The target was a YtkA-like protein from Bacillaceae, possibly a single domain of it: MFTVKIHEEGAGDLEAETFDVRYQANVVFKEKTLAYSNQTGRYEISLKEDSGEEILVTKVGLGW

The starting binder was a nanobody of 122 residues: DVQLVESGGGLVQPGGSLRLSCAASGRTSNIEVMGWFRQAPGKEREFIGAIDLELDYLYYALSEKGRFTISRDNSKNTLYLQMNSLRPEDTAVYYCAALALNGGRYELDMYWGQGTLVTVSS

Modelled complex:
């Protein structure tokens, strides 16, 4: 299982979605990264496996 | 690490067409996604669309799908934006962006070009 999570600094977790397939999670991670890149806050977006392994992470948003 | 240079902007009449180019240089093997944004005067920067360079997966903002087409050179170093049926409200600075690994195998950073101006006016 792979989880894509969007976290906003100062506000907390905004979205989390879990996928059975890494490919699907990877697509959604990149889609969310693009979508939040123009939002005014400070966002950290992560893709993690159930083991706790962090696969991808990014910081986006206009507040950075 | 990654440098992006846009070109192809200029003055065009309403109804016209333009093709923008974005040349990537530096650590281009680290680029996973390339895309286009634009910013009109007095407005927030707006996502247009992007392509995943490994999967050839296209992400479009729904509102632009009929008139704008994103494509790339087989080399993966150049991204294009074909703009058709241009309108005055398409006047903006158009930015190329890339999402690339920054040396750590887990961290992606966004890189931005300097922009190219497109003016649609009679």
């Amino acid at each position: 299982m792979f989880t894509v999570k969007i976290h906003e600094e100062g506000a907390g977790d905004l979205e989390a979605e879990t996928f059975d397939v890494r490919y699907q999670a990877n697509v959604v991670f990149k889609e969310k990264t693009l979508a939040y890149s123009n939002q005014t806050g400070r966002y950290e977006i992560s893709l993690k496996e159930d083991s706790g392994e962090e696969i991808l992470v990014t910081k986006v948003g206009l507040g950075w | 690490d990654v440098q992006l240079v846009e070109s192809g902007g200029g003055l065009v009449q309403p109804g016209g067409s333009l093709r923008l180019s974005c040349a990537a240089s530096g650590r281009t093997s680290n680029i996973e996604v390339m895309g286009w944004f634009r910013q009109a005067p007095g407005k927030e920067r707006e996502f247009i669309g992007a392509i995943d360079l490994e999967l050839d997966y296209l992400y479009y903002a729904l509102s632009e799908k009929g008139r704008f087409t994103i494509s790339r050179d087989n080399s993966k170093n150049t991204l294009y934006l074909q703009m058709n049926s241009l309108r005055p409200e398409d006047t903006a600075v158009y930015y190329c962006a890339a999402l690339a690994l920054n040396g750590g195998r887990y961290e992606l950073d966004m890189y931005w070009g300097q922009g190219t101006l497109v003016t649609v006016s009679s």

Residues are numbered sequentially along each chain, not by an antibody scheme. All structures and effects on binding described here were predicted computationally, and none was measured at the bench.

The site had a helical part, from target Tyr23 to Asn38, and a strand part, from target Ile55 to Val60. The binder's CDR1 and CDR2 loops and several framework residues met the helical part, where binder Glu32 and Asp52 formed salt bridges with target Lys30. CDR3 reached both parts, pairing its backbone with that of target Val57 while its side chains touched target Phe29, Thr33 and Ser37.

## Step 1: Asp52Phe

Binder Asp52 in CDR2, a salt-bridge partner of target Lys30, became phenylalanine. The variant ranked worse than the start. The ring lay against target Val27, Lys30 and Glu31, and binder Tyr57 gained a hydrogen bond to that glutamate, but the salt bridge and some framework contacts with target Asn38 disappeared. The new packing probably could not repay those losses.

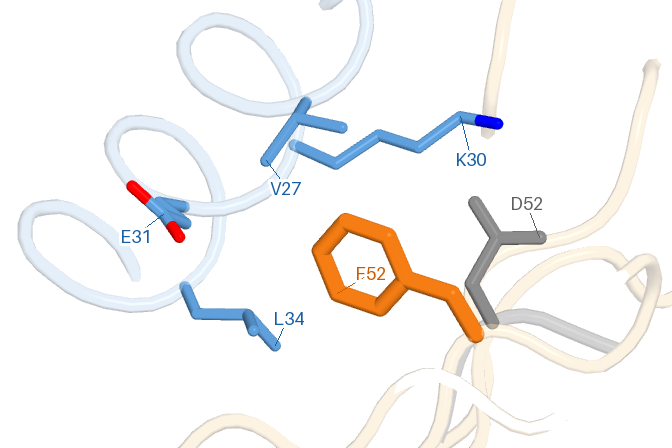
Asp52Phe is shown with the old side chain in gray, the new one in orange, and target Val27, Lys30, Glu31 and Leu34 in blue. Each close-up shows one of several predicted models, with close polar atoms joined by dashes; the description keeps to bonds found in a majority of the models.

## Step 2: Glu107Arg

This edit reversed the charge of binder Glu107, a CDR3 residue resting against target Val57. It was predicted to be helpful and was carried forward. Arginine touched the same valine, so the contacts did not explain the gain.

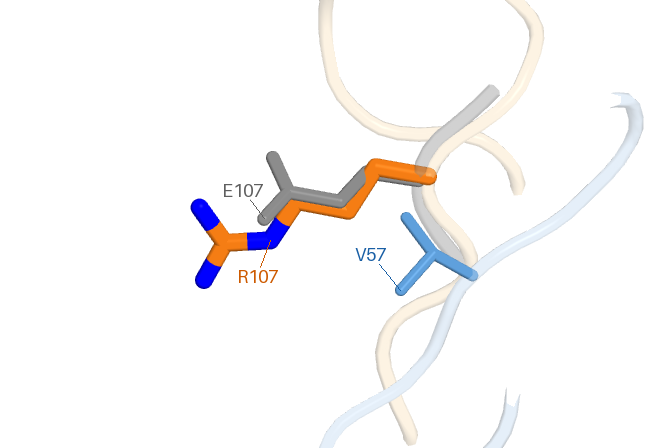
Glu107Arg is shown beside target Val57.

## Step 3: Met110Leu

Leucine replaced binder Met110, which lay against target Ser37 from the end of CDR3. The variant was far inferior by the score to the best design so far. It could not be placed on the target with confidence. Both residues are hydrophobic, so the slender, flexible shape of methionine may have mattered.

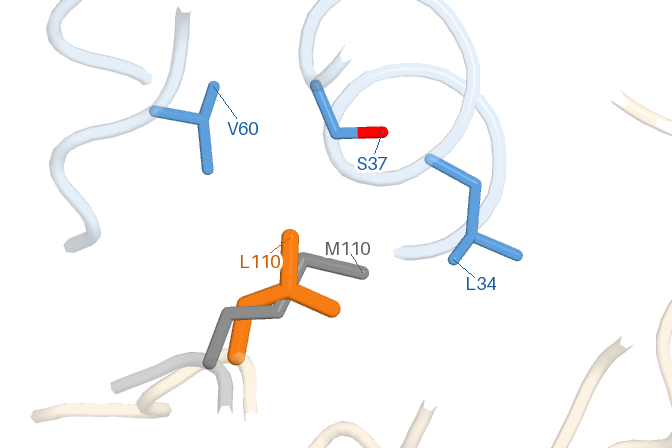
Met110Leu is shown with target Leu34, Ser37 and Val60.

## Step 4: Leu55Phe

In the best design so far, binder Leu55 in CDR2 touched target Tyr23, Asn26 and Val27 and made a backbone hydrogen bond to Tyr23. Changing it to phenylalanine was expected to hurt greatly. The ring lost both the valine contact and the hydrogen bond, and binder Arg45 lost a hydrogen bond to target Asn38. Binder Glu54 and Leu99 gained contacts with target Lys30, but the larger side chain probably seated the loop less well.

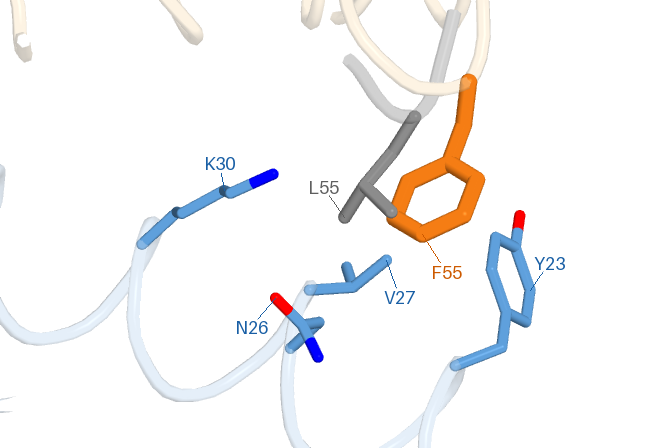
Leu55Phe is shown with target Tyr23, Asn26, Val27 and Lys30.

## Step 5: Glu32Asp

Binder Glu32 in CDR1, salt-bridged to target Lys30, was shortened by one carbon. The variant ranked far worse. Aspartate kept the bridge, but binder Arg45 lost a hydrogen bond to target Asn38, and binder Leu55 lost touch with target Asn26. Holding the lysine on a shorter side chain may have pulled the binder out of position.

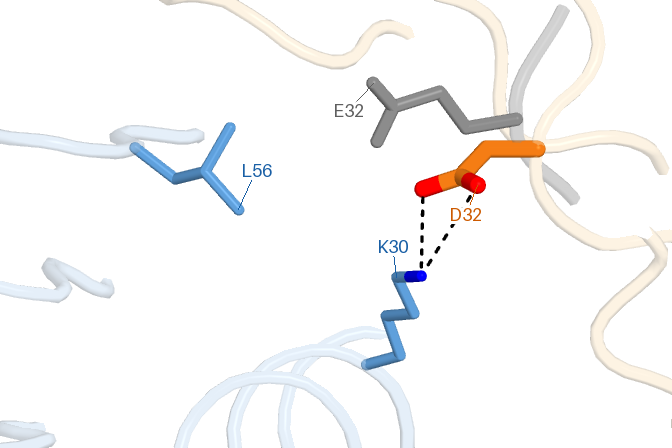
Glu32Asp is shown with target Lys30 and Leu56.

## Step 6: Arg107His

Histidine took the place of binder Arg107, which leaned on target Val57. The edit was predicted to be very harmful. The valine contact remained, leaving no visible cause, although a short ring may suit this position less than the long, flexible chains of arginine and glutamate.

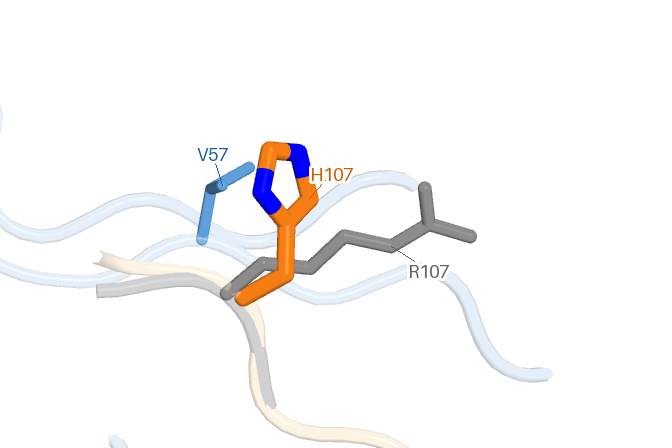
Arg107His is shown beside target Val57.

## Step 7: Leu55Ile

Binder Leu55, set against target Tyr23, Asn26 and Val27, became its isomer isoleucine. The result was inferior by the score. Isoleucine touched only the tyrosine and lacked the backbone hydrogen bond. Elsewhere, binder Tyr59 left target Leu34, while binder Leu99 reached target Lys30. Branching closer to the backbone probably fitted this patch less well, despite the equal size.

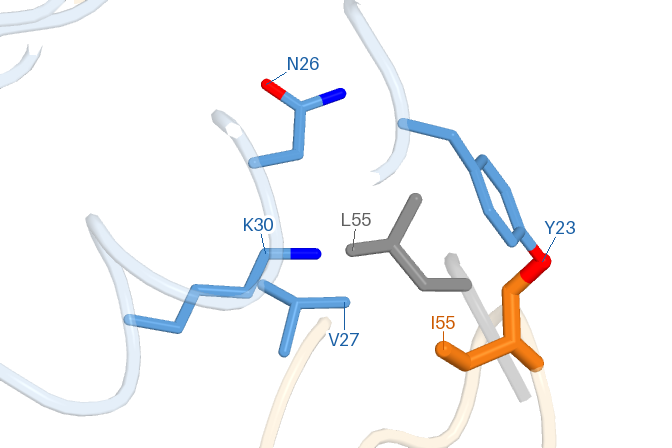
Leu55Ile is shown with target Tyr23, Asn26, Val27 and Lys30.

## Step 8: Leu55Glu

The same binder leucine, with its contacts to target Tyr23, Asn26 and Val27, was next changed to glutamate. This was expected to hurt badly. Again only the packing against the tyrosine survived. A carboxylate is costly to remove from water and was probably a poor partner for the aromatic and aliphatic surfaces there.

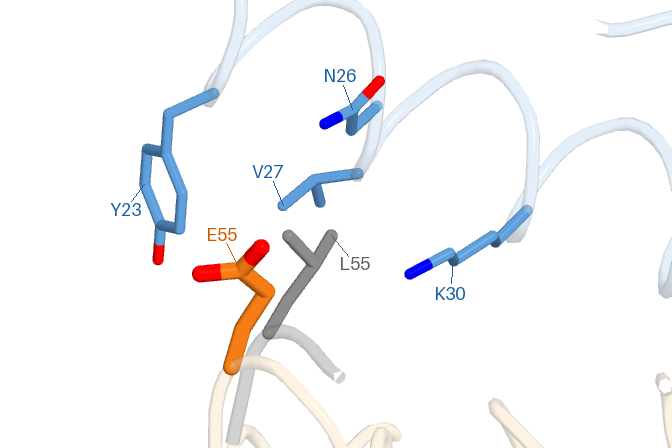
Leu55Glu is shown with target Tyr23, Asn26, Val27 and Lys30.

## Step 9: Tyr106Met

Methionine replaced binder Tyr106 in CDR3, which touched target Val57 and shared a backbone hydrogen bond with it. The variant ranked worse. Methionine kept that bond and packed against target Ile55 instead. Binder Leu99 and Leu108 gained contacts with the helical part, while binder Phe37 and Leu55 lost some. These mixed changes offered no clear reason for the decline.

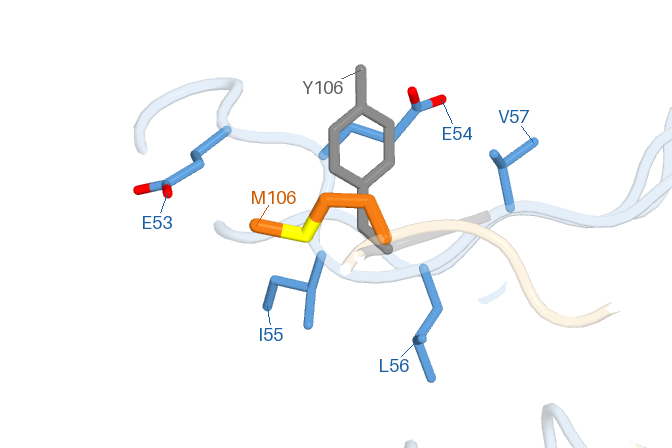
Tyr106Met is shown with target Glu53, Glu54, Ile55, Leu56 and Val57.

## Step 10: Tyr57Phe/Leu99Asp

Binder Tyr57 in CDR2, which touched target Val27, lost its hydroxyl, and binder Leu99 in CDR3, which touched target Thr33, became aspartate. Together the edits were predicted to be very harmful. No reliable arrangement of the complex emerged. Burying a charge in place of leucine seemed the likelier cause, but neither edit was tried alone.

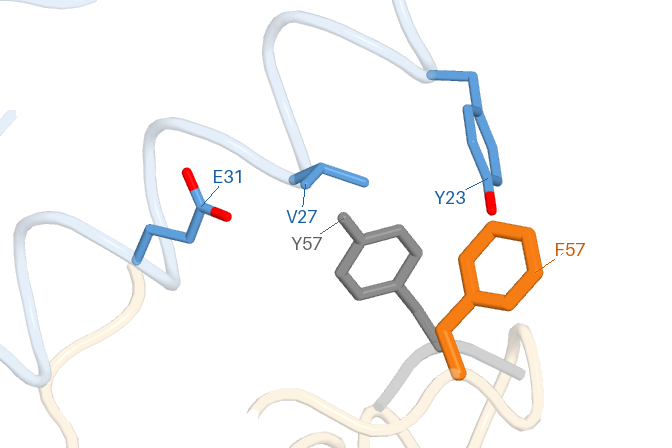
Tyr57Phe is shown with target Tyr23, Val27 and Glu31, with the variant laid onto the earlier design's pose.

## Step 11: Leu108Val

Binder Leu108 in CDR3 linked the two parts of the site, its side chain touching target Phe29 and Leu56 while its backbone hydrogen-bonded to target Val57 and Thr58. Valine in its place was inferior by the score. The hydrogen bonds and the phenylalanine contact persisted, but the contact with target Leu56 was lost, as was that between binder Leu55 and target Asn26. Valine was probably too short to span the hydrophobic gap.

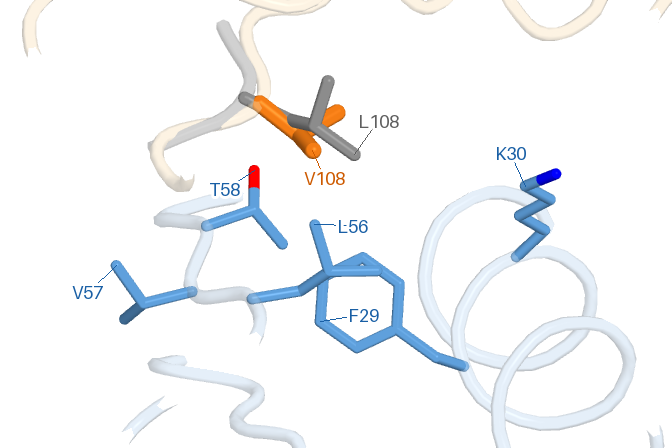
Leu108Val is shown with target Phe29, Lys30, Leu56, Val57 and Thr58.

## Step 12: Leu53Phe

Binder Leu53 in CDR2, which had no consistent contact with the target, became phenylalanine. The variant ranked better and, with Arg107 retained, became the best design so far. The ring made no lasting contact either, but binder Leu108 now reached target Lys30, and binder Met110 reached target Val60. The benefit may have been indirect, through the shape of the loops.

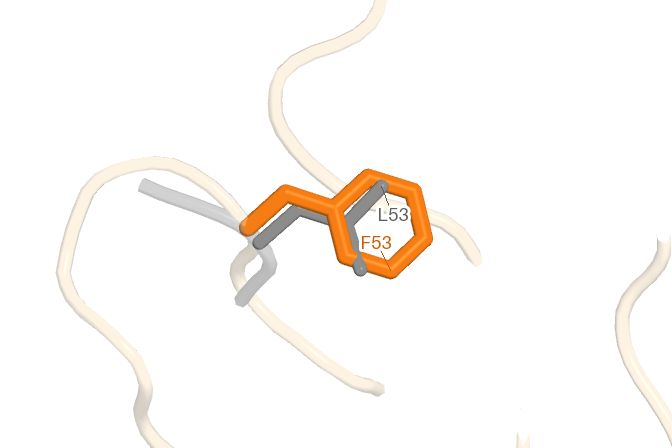
Leu53Phe is shown with no target residue near enough to be drawn.

## Step 13: Tyr106Gly/Arg107Glu

Binder Tyr106, by now touching target Glu54 as well as Val57, became glycine, and binder Arg107, also against that valine, reverted to glutamate. The pair was predicted to be harmless, ranking about the same, and was not kept. Glycine preserved the backbone hydrogen bond and glutamate the valine contact, though the contacts gained in step 12 vanished. The tyrosine ring thus looked dispensable, unless the two edits had offset each other.

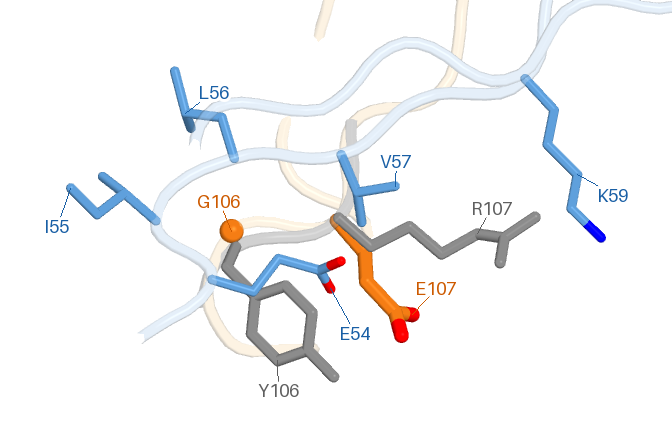
Tyr106Gly/Arg107Glu is shown with target Glu54, Ile55, Leu56, Val57 and Lys59.

## Step 14: Glu32Leu/Tyr106Ala

Leucine replaced binder Glu32, the CDR1 partner of target Lys30, and alanine replaced binder Tyr106, which lay against target Glu54 and Val57. The variant was superior by the score, and both edits were carried forward. Leucine had no consistent target contact, and alanine kept only the backbone hydrogen bond. Binder Leu108 lost touch with target Lys30, but binder Glu54 gained a salt bridge to that lysine and a hydrogen bond to target Asn26. CDR2 may therefore have taken over the role of the missing acid, although neither edit could be credited separately.

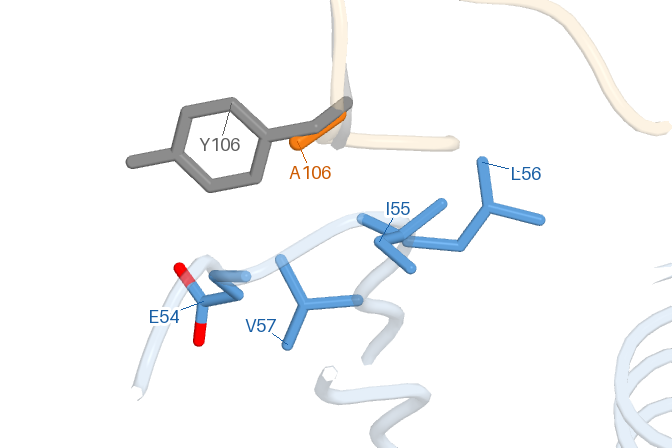
Tyr106Ala is shown with target Glu54, Ile55, Leu56 and Val57.

## Step 15: Leu108Phe

Binder Leu108, still against target Phe29 and Leu56 and hydrogen-bonded to the strand, was enlarged to phenylalanine. The variant ranked far worse than the best design so far. Its position on the target was uncertain. A rigid ring may have crowded the space between helix and strand and disturbed the backbone pairing.

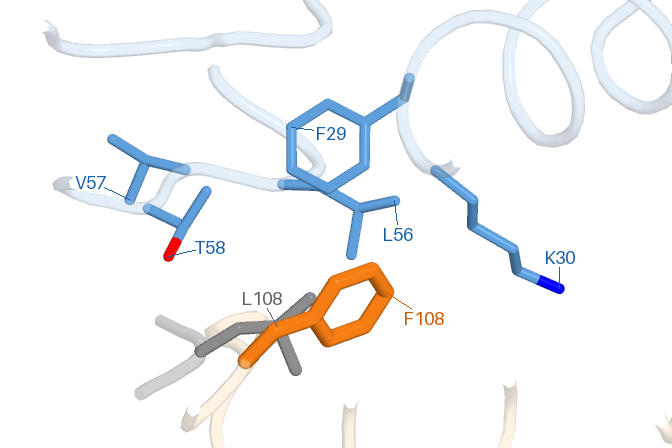
Leu108Phe is shown with target Phe29, Lys30, Leu56, Val57 and Thr58.

## Step 16: Met110His

Histidine replaced binder Met110 at its contact with target Ser37. The edit was expected to hurt severely. As with leucine here, the prediction gave no dependable complex. Since a branched side chain and a polar ring both fared badly, the position probably favored an unbranched, nonpolar one.

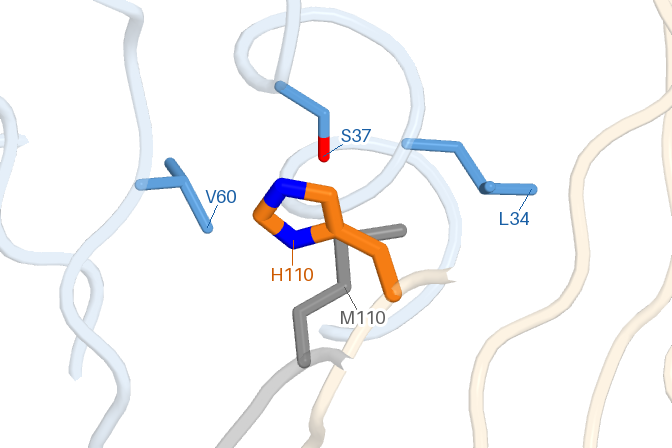
Met110His is shown with target Leu34, Ser37 and Val60.

## Step 17: Leu108Gln

Binder Leu108 became glutamine, putting a polar side chain of similar size where leucine had met target Phe29 and Leu56. The result was far inferior by the score. No binding mode could be assigned with confidence. The amide would probably have shed water without finding hydrogen-bond partners on those hydrophobic side chains.

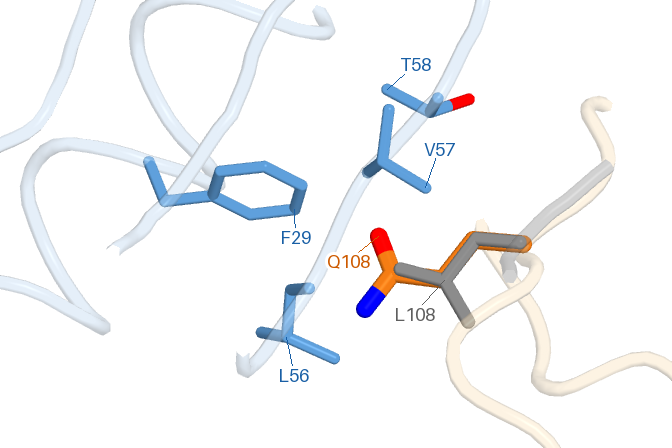
Leu108Gln is shown with target Phe29, Leu56, Val57 and Thr58.

## Step 18: Leu108Tyr

Tyrosine was tried in place of binder Leu108, again facing target Phe29 and Leu56. It was predicted to be very harmful, and the binder could not be reliably placed. Tyrosine adds both bulk and a polar group, so it may have combined the drawbacks of phenylalanine and glutamine.

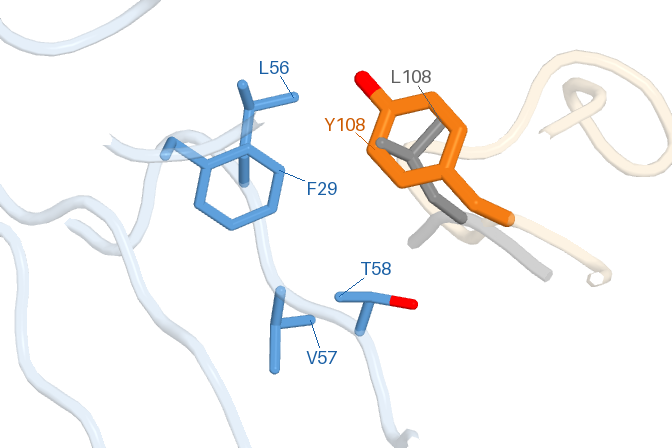
Leu108Tyr is shown with target Phe29, Leu56, Val57 and Thr58.

## Step 19: Arg107Glu

Binder Arg107, resting on target Val57, reverted to glutamate, this time alone. The variant ranked about the same, and arginine stayed. Glutamate made the same contact. The advantage of arginine in step 2 thus seemed to depend on the rest of the design, and did not show a general need for positive charge.

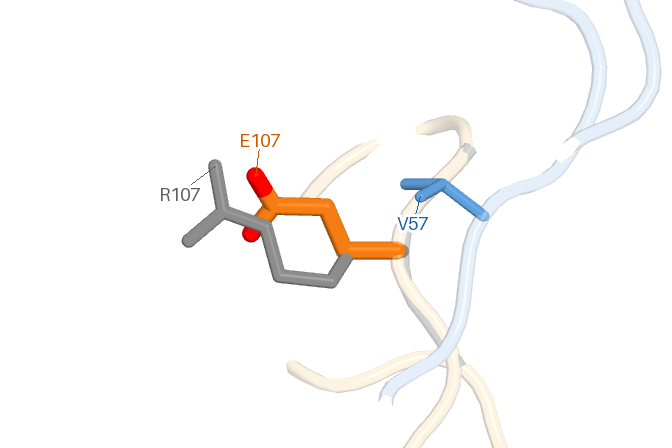
Arg107Glu is shown beside target Val57.

## The final design

The best design overall carried Glu32Leu/Leu53Phe/Tyr106Ala/Glu107Arg: DVQLVESGGGLVQPGGSLRLSCAASGRTSNILVMGWFRQAPGKEREFIGAIDFELDYLYYALSEKGRFTISRDNSKNTLYLQMNSLRPEDTAVYYCAALALNGGRARLDMYWGQGTLVTVSS

It ranked far better than the start, and its interface was predicted with confidence. That interface also included a salt bridge from binder Arg105 to target Glu53.

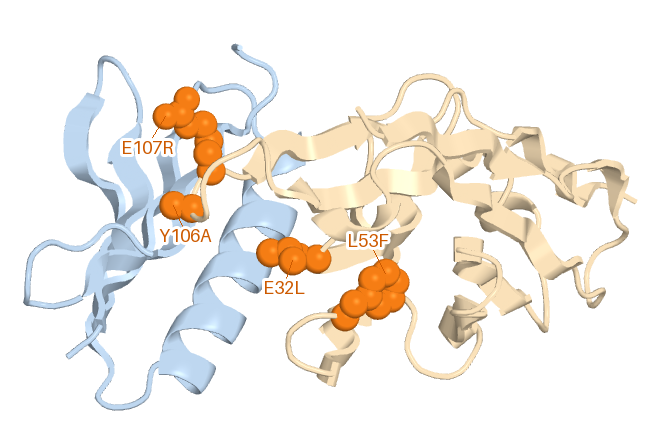
The whole final complex is shown with the target in pale blue, the binder in pale orange and the side chains that differ from the start as orange spheres.

## What this target wanted from a binder

Along the strand, the predictions favored backbone pairing of binder positions 106 and 108 with target Val57. Position 108 was best served by leucine, spanning target Phe29 and Leu56; a shorter side chain ranked worse, and aromatic or polar ones far worse. Alanine sufficed at binder position 106, although methionine fared worse than tyrosine. Position 107 accepted a long, flexible side chain of either charge in the final setting, while histidine had fared badly earlier.

On the helical part, the predictions favored binder Leu55 against target Tyr23, Asn26 and Val27, binder Met110 against target Ser37, and acidic partners for target Lys30, finally binder Asp52 and Glu54. Binder Phe37, Phe47 and Tyr59 covered target Leu34, and binder Arg45 met target Asn38, though none of these was varied.

The predictions argued against reshaping binder Leu55, Leu108 or Met110, trading Asp52 for a ring, shortening Glu32 to aspartate and, less certainly, putting a charge at binder position 99. Even conservative edits at the closely packed positions were costly, and the predicted gains came from edits that left those side chains intact.